# Swapping side chains on a minibinder for an ASCH domain protein

The target was an ASCH domain-containing protein from Bacillota.

Target sequence: MKGLIVRLPWIDYILDGFKTWEIRGSSTKNRGKIALIQSQSGLIVGTANLIDCKPLSLSEYQRSTSLHCIENCLEAPYKNMHAWILTDAVRLQTPIPYIHPQGAVIWVNLDKHEGLSLLNAS

Starting minibinder: GLFEEVRRYARRVIAQLQEQRKLLNPYQYEDYFVRVVGRLRRRLMRIYDRSKADGSPSAKLVVLLIEEIFYVLGLDPDDEPYDNYDDDQ

Predicted complex (target, then binder):
């Protein structure tokens, strides 16, 4: 299972059910159940279901505030905007610690990775 | 050799990510990540596919190395998570 890193306050809007469109600067082919990771917390705070990814023009972005909850949308935050469409967001009663892989920025692989590191071996 | 070239390239990219995180705001940093890691994925997927076809012991090590690189960066050899990341054009 993969975790999606989301910043405050947006992660709370997702977890509270107000925000179904997560705005990103790239597409994704990931689908299904994902973990939600609060940025810089070291914690999994919820889950959601990623059902679709659609590219957005600036005008589509500006007309979709009820879905993405970004009130100040005069300018695009990314050159190539996409809506990552989420459903069934659930906040965990108790957040779950995870080990953050060095270099993960958007997605975190939450599966165990065992064995000798070829990347960091001397 | 090919193994050391791949390893050195990935370590340089990870070091650049860590350095740029200190300099860029979160939106700029995510754009930087997508651009740099997208380029890395394109280059490594070619090596990955050829090394899987080769199947020699040295090629198998290259495959394992690339799988580890993808794991730590949140990538998957079977999925292309960042479609619009080419800034070489």
């Amino acid at each position: 299972m993969k975790g999606l890193i989301v910043r405050l306050p947006w992660i709370d809007y997702i977890l509270d059910g107000f925000k179904t469109w997560e705005i990103r600067g790239s597409s994704t082919k990931n689908r299904g159940k994902i973990a939600l990771i609060q940025s810089q917390s070291g914690l999994i705070v919820g889950t959601a279901n990623l059902i679709d990814c659609k590219p957005l023009s600036l005008s589509e972005y500006q007309r979709s505030t009820s879905l993405h909850c970004i009130e100040n949308c005069l300018e695009a935050p990314y050159k190539n905007m996409h809506a990552w469409i989420l459903t069934d967001a659930v906040r965990l009663q108790t957040p779950i610690p995870y080990i953050h892989p060095q270099g993960a920025v958007i997605w975190v692989n939450l599966d165990k990775h065992e064995g000798l590191s070829l990347l960091n071996a001397s | 050799g090919l193994f050391e070239e791949v390893r050195r390239y990935a370590r340089r990219v990870i070091a650049q990510l860590q350095e740029q995180r200190k300099l860029l705001n979160p939106y700029q940093y995510e754009d930087y990540f997508v651009r740099v890691v997208g380029r890395l994925r394109r280059r490594l997927m070619r090596i990955y596919d050829r090394s899987k076809a080769d199947g020699s012991p040295s090629a198998k090590l290259v495959v394992l190395l690339i799988e580890e690189i993808f794991y730590v960066l949140g990538l998957d050899p079977d999925d292309e998570p960042y479609d619009n990341y080419d800034d070489d054009q």

Every structure and binding effect described here was computed, not measured.

## L65F+L73V

The first variant, L65F+L73V in helix 3, sharply decreased predicted affinity. In the starting design, which remained the parent, L65 rested against target L118 and L119, and L73 against target G103. The variant had no reliable docked position. A bulkier ring or a shorter, branched side chain may have spoiled the fit, but the pairing hid which mattered.

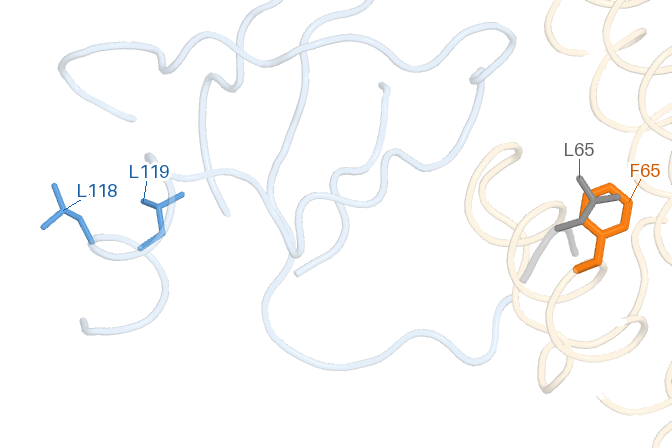
L65F beside target L118 and L119, with the old side chain gray, the new one orange and target residues blue. Here and below, any dashes link polar atoms that lie close in one sampled model; the text follows the consensus of the predictions, so the two can differ.

## G74I

G74I, in the loop after helix 3, was predicted to be severely damaging. The glycine's backbone had hydrogen-bonded to target K2, and with isoleucine the binder could not be placed confidently. Glycine can adopt backbone angles that isoleucine resists, and this loop may have needed them.

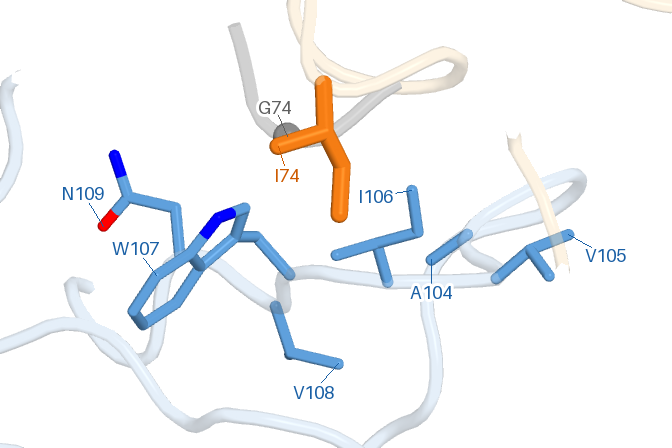
G74I near target residues A104 through N109.

## G74I+N84E

The loop pair G74I+N84E was far inferior to the parent by the score. Binder N84 had no steady partner, and the variant's placement was again uncertain. Adding a negative charge further down the tail did not rescue G74I.

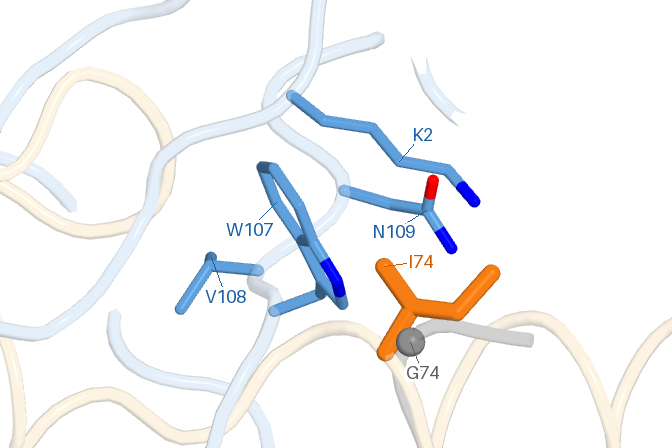
G74I laid onto the parent's pose, near target K2, W107, V108 and N109.

## Y71L

With Y71L in helix 3, predicted binding was much weaker. The tyrosine had lain against target N109 and H113, hydrogen-bonding to the backbone of target D111 and, through its own backbone, to N109. Leucine gave no convincing complex, perhaps because it could not replace the broad, flat ring.

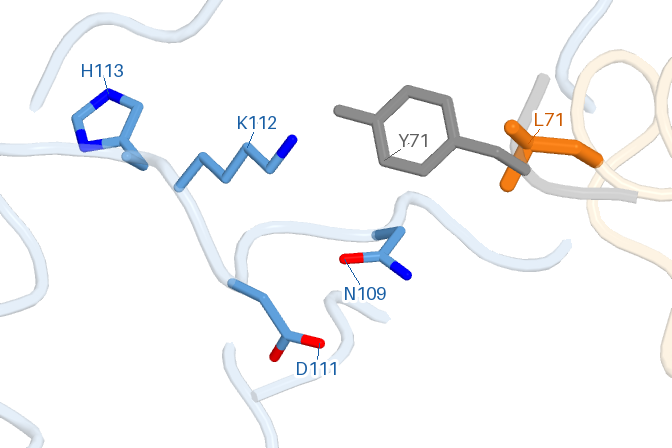
Y71L among target N109, D111, K112 and H113.

## V72A+L73F

Predicted affinity decreased steeply with V72A+L73F, at the end of helix 3. The parent's V72 shared a backbone hydrogen bond with target A104, while its L73 touched target G103. The variant's binding mode was unresolved. Since alanine can make the same backbone bond, altered side-chain shape at either position was a plausible cause.

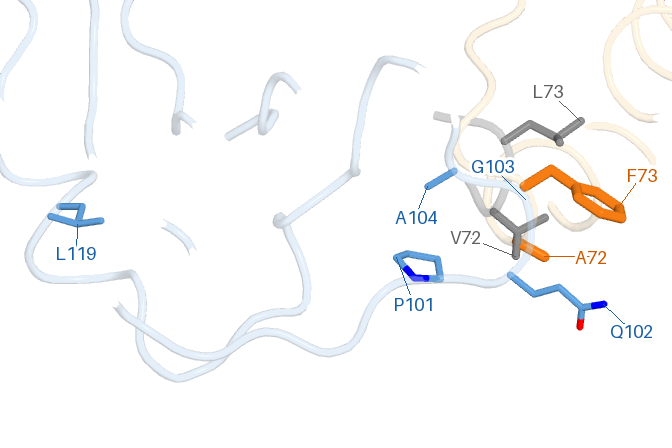
V72A+L73F beside target P101 through A104 and L119.

## P26E+D31E

P26E+D31E, both in helix 2, increased predicted affinity. Proline had simply leaned on target R7; E26 kept that contact and added a salt bridge. D31 had only grazed target Y78 and K79, whereas the longer E31 settled against Y78 and hydrogen-bonded to the K79 backbone.

Elsewhere, binder D76 gained contact with target K2, and binder Y71 met target P101 but lost its backbone bond to N109. Charge pairing and extra reach may both have helped, though neither swap was tested alone. This variant became the parent.

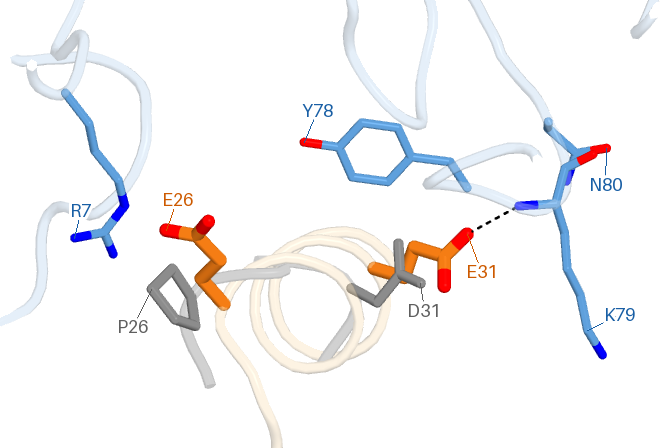
P26E+D31E with target R7, Y78, K79 and N80.

## L64V

L64V in helix 3 was predicted to be tolerated. Leucine had just brushed target L118, and valine made fuller contact with it. That evidently counted for little, and the parent was kept.

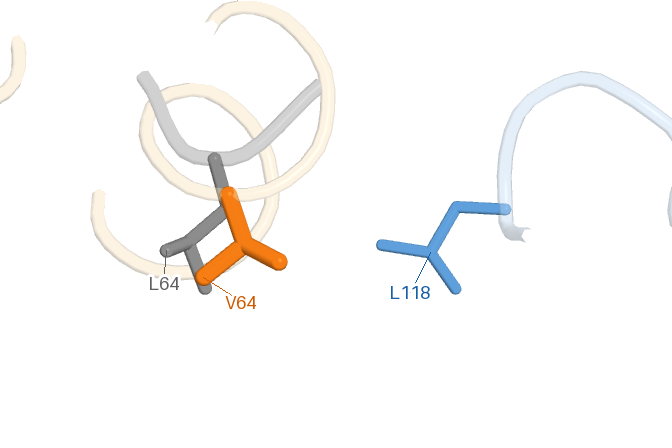
L64V next to target L118.

## R7L

Swapping the binder's R7 in helix 1 for leucine left predicted affinity about level. The arginine had touched target L119 and hydrogen-bonded to the backbone of L118, L119 and A121, while leucine found no lasting partner. Those bonds may have been worth little because water can satisfy the same groups. The swap was not retained.

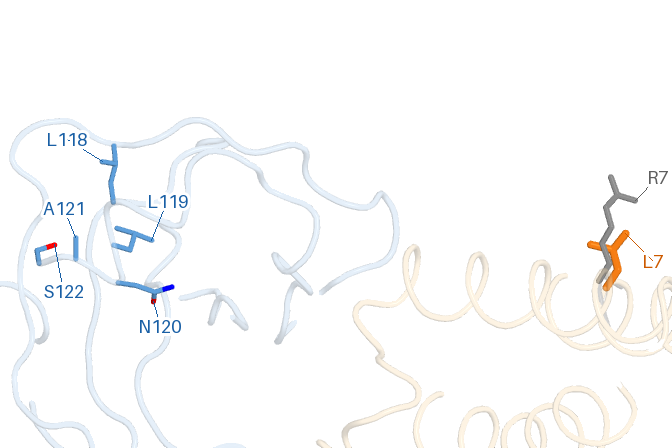
Binder R7L alongside target L118 through S122.

## D79Q

The loop swap D79Q was on a par with the parent by the score and was set aside. Aspartate's salt bridge to target K2 gave way to glancing contacts with target K29 and N30, and binder P81 gained a backbone bond to K29. That bond may have compensated, or binder D76 may have been partner enough for K2.

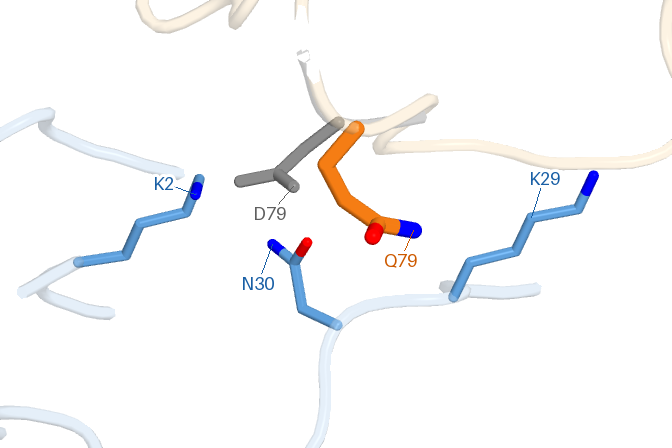
D79Q near target K2, K29 and N30.

## P81E

Predicted binding was stronger with P81E, further along the loop. Proline had offered a backbone hydrogen bond to target T28. Glutamate nestled against target T28 and W107, hydrogen-bonded to both, and also bonded to the backbone of K29 and N30. This cluster of donors seemed well suited to a carboxylate, enough to outweigh binder Y82 losing contact with target I106 and W107. The swap was carried forward.

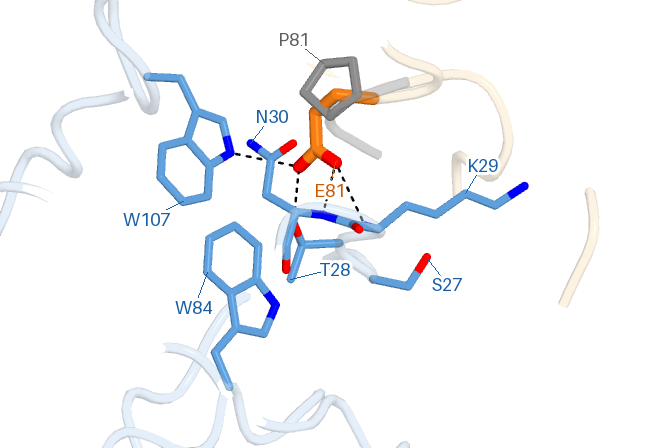
P81E among target S27 through N30, W84 and W107.

## D76L

D76L, in the same loop, was predicted to be highly damaging and was dropped. Aspartate had sat against target K2 in a salt bridge, while leucine lay against target N109 instead. Compared with the neutral result for D79Q, this suggested that two salt bridges to one lysine can differ greatly in value.

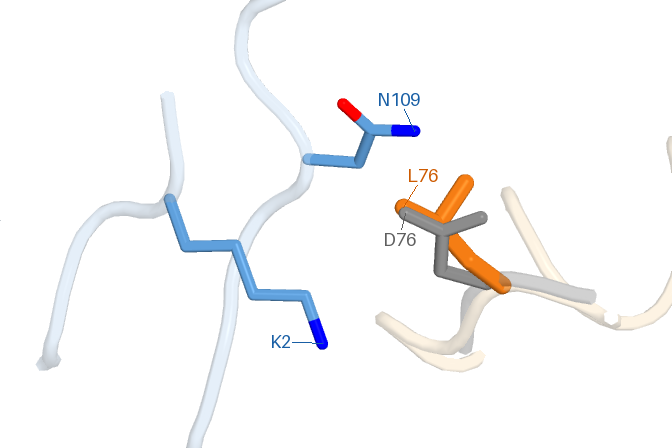
D76L with target K2 and N109.

## V72Y

V72Y in helix 3 was predicted to be advantageous. Valine had held target G103 and A104 through backbone hydrogen bonds. Tyrosine preserved both and added packing against target Q102 and G103, plausibly because glycine leaves the backbone open to a flat ring. Although binder R7 and R11 each lost a hydrogen bond, this variant became the parent.

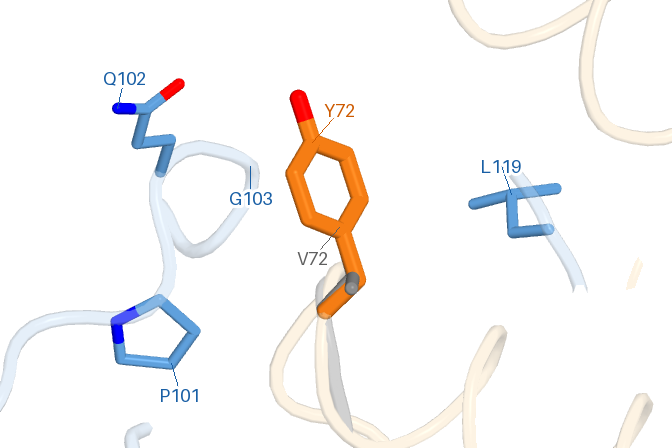
V72Y beside target P101, Q102, G103 and L119.

## E30Y

Predicted affinity was essentially unchanged by E30Y in helix 2. Glutamate had formed a salt bridge with target R24 and a hydrogen bond with Y78. Tyrosine gave these up but still touched target Y78 and I106, spread across R24, G25 and S26, and hydrogen-bonded to S26. Wider packing apparently balanced the lost charge pair, and the parent kept E30.

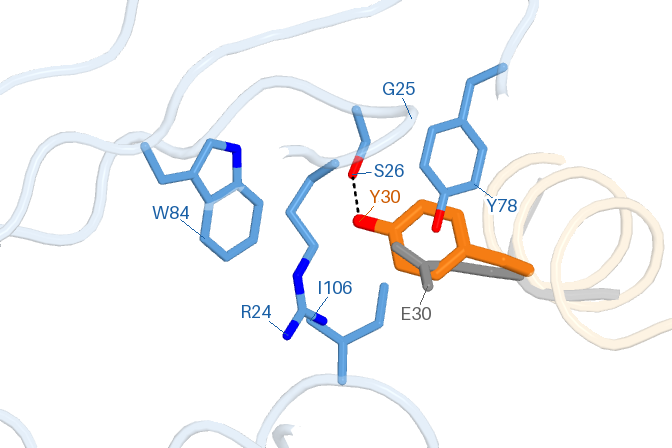
E30Y among target R24, G25, S26, Y78 and I106.

## L73T

L73T, at the tip of helix 3, was inferior by the score. Leucine had covered target G103, but threonine scarcely reached G103 or A104. The smaller, more polar side chain probably left that patch underfilled. New contacts between helix 1 and target L119 did not make up the difference, so L73 stayed.

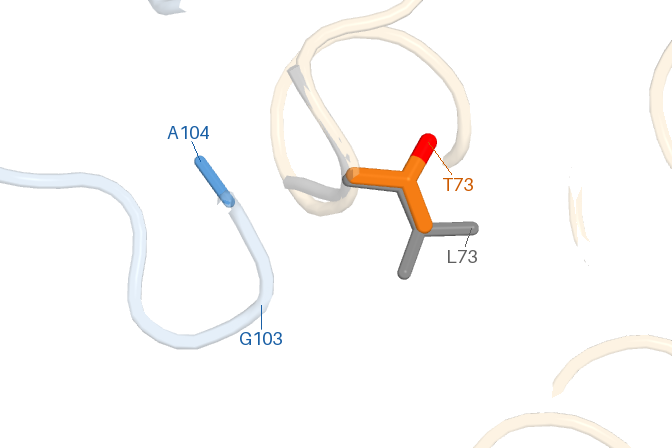
L73T near target G103 and A104.

## Y71F

With Y71F in helix 3, predicted binding held steady, and the parent stood. Phenylalanine kept tyrosine's contacts with target P101, K112 and E114, losing the one with H113. Together with Y71L on the starting design, this implied that the ring mattered more than its hydroxyl.

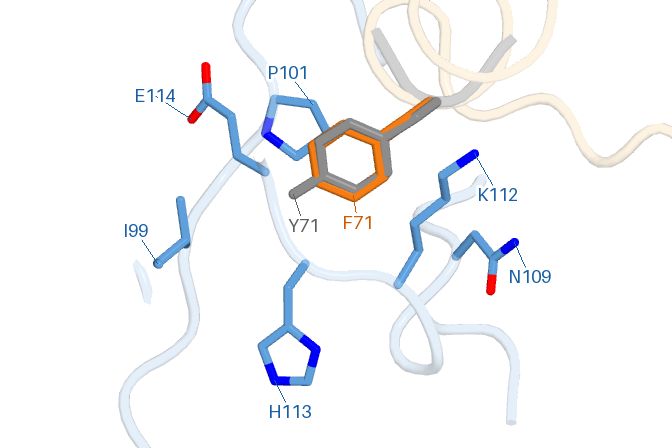
Y71F with target P101, K112, H113 and E114.

## R11S

R11S in helix 1 was predicted to be tolerated but was not adopted. Arginine's hydrogen bond to the backbone of target L119 disappeared, and serine made no consistent contact. Binder F3 and R7 lost contacts too, again suggesting that helix 1 contributed little at the interface.

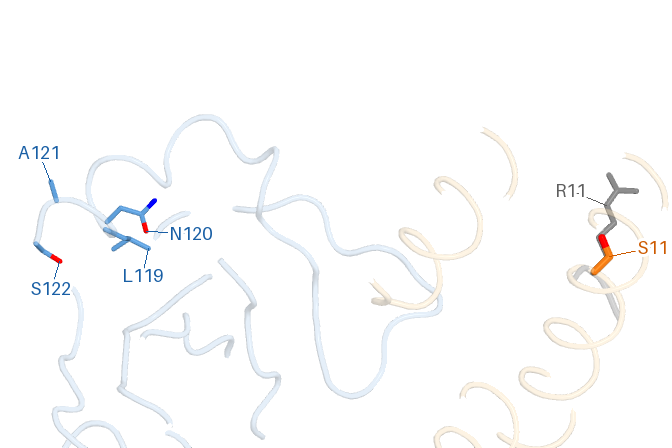
R11S alongside target L119 through S122.

## Y72F+L73F

Y72F+L73F in helix 3 decreased predicted affinity and was discarded. Both phenylalanines kept their predecessors' contacts around target G103, including the backbone bonds from position 72. The binder's loop gained hydrogen bonds to target K2 and N109, while helix 1 lost contacts. These shifts did not clearly explain the decline, and neither swap could be singled out.

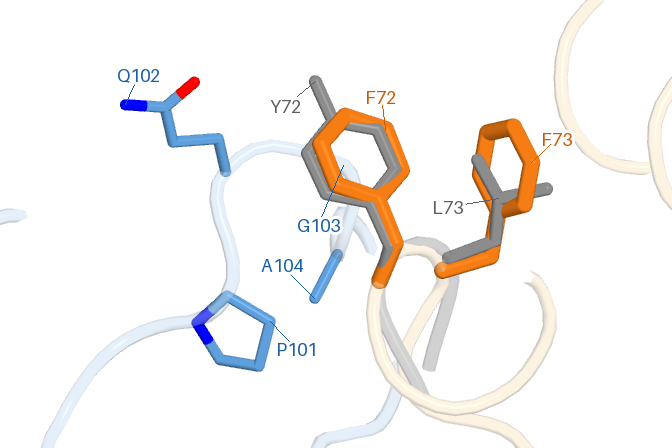
Y72F+L73F beside target P101 through A104.

## E81P

Restoring the loop's proline with E81P made predicted binding weaker. Glutamate's network with target T28, W107 and K29 shrank to a backbone bond with T28. The reversal supported the value of those side-chain contacts even with Y72 present, and E81 remained.

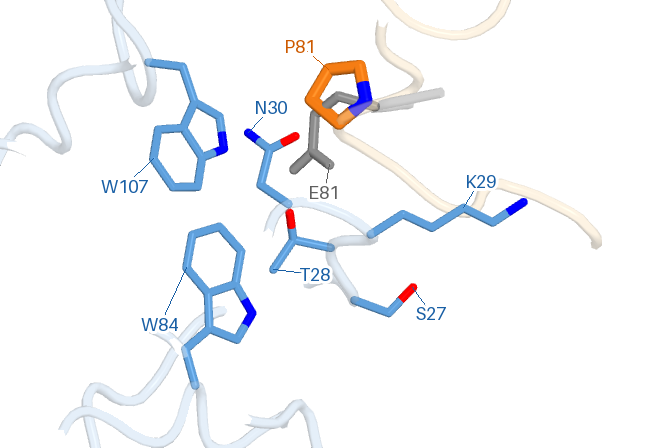
E81P among target S27 through N30, W84 and W107.

## N84D

N84D, in the binder's tail, was about equal to the parent by the score. Neither residue engaged the target steadily, and a new hydrogen bond between binder Y27 and target R7 brought no evident benefit. The parent was retained.

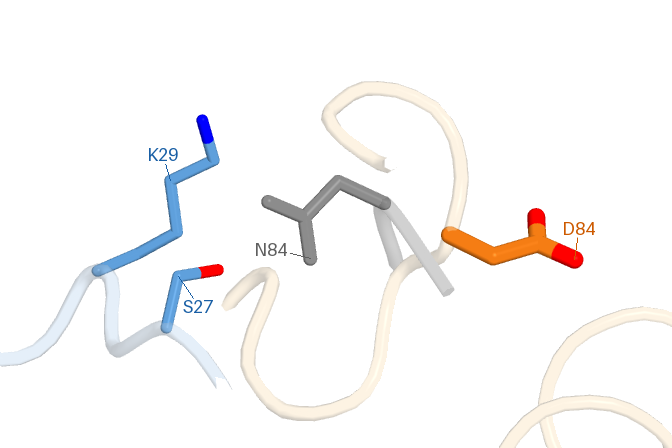
N84D near target S27 and K29.

## P26E+D31E+V72Y+P81E

The best design carried these four swaps. It was far superior to the start by the score, with a confidently modelled interface.

Final sequence: GLFEEVRRYARRVIAQLQEQRKLLNEYQYEEYFVRVVGRLRRRLMRIYDRSKADGSPSAKLVVLLIEEIFYYLGLDPDDEEYDNYDDDQ

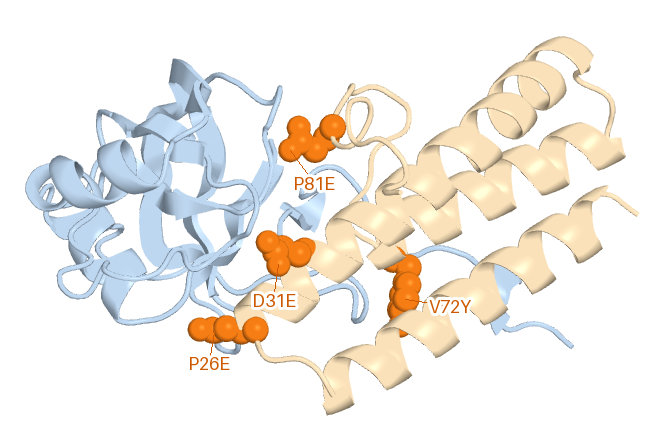
The final complex, with the target pale blue, the binder pale orange and the swapped side chains as orange spheres.

## What this target wants from a binder

At the end of helix 3, the predictions favored an aromatic ring at binder position 71, tyrosine at 72 against target Q102 and G103, and leucine at 73, followed by glycine at 74.

Elsewhere they favored well-placed acidic side chains: D76 facing target K2, E81 bonding to target T28, K29 and W107, and the E26 and E31 pair meeting target R7, Y78 and K79. Position 30 accepted either glutamate or tyrosine, while the single swaps at binder positions 7, 11, 64, 79 and 84 made little difference. Binder L65, E68 and I69 lined the target's L118 and L119 patch, but none was tested alone.

The predictions argued against leucine at binder position 71 or 76, threonine at 73, isoleucine at 74 and proline at 81. Every variant that replaced L73 also fared worse, although most carried a second swap.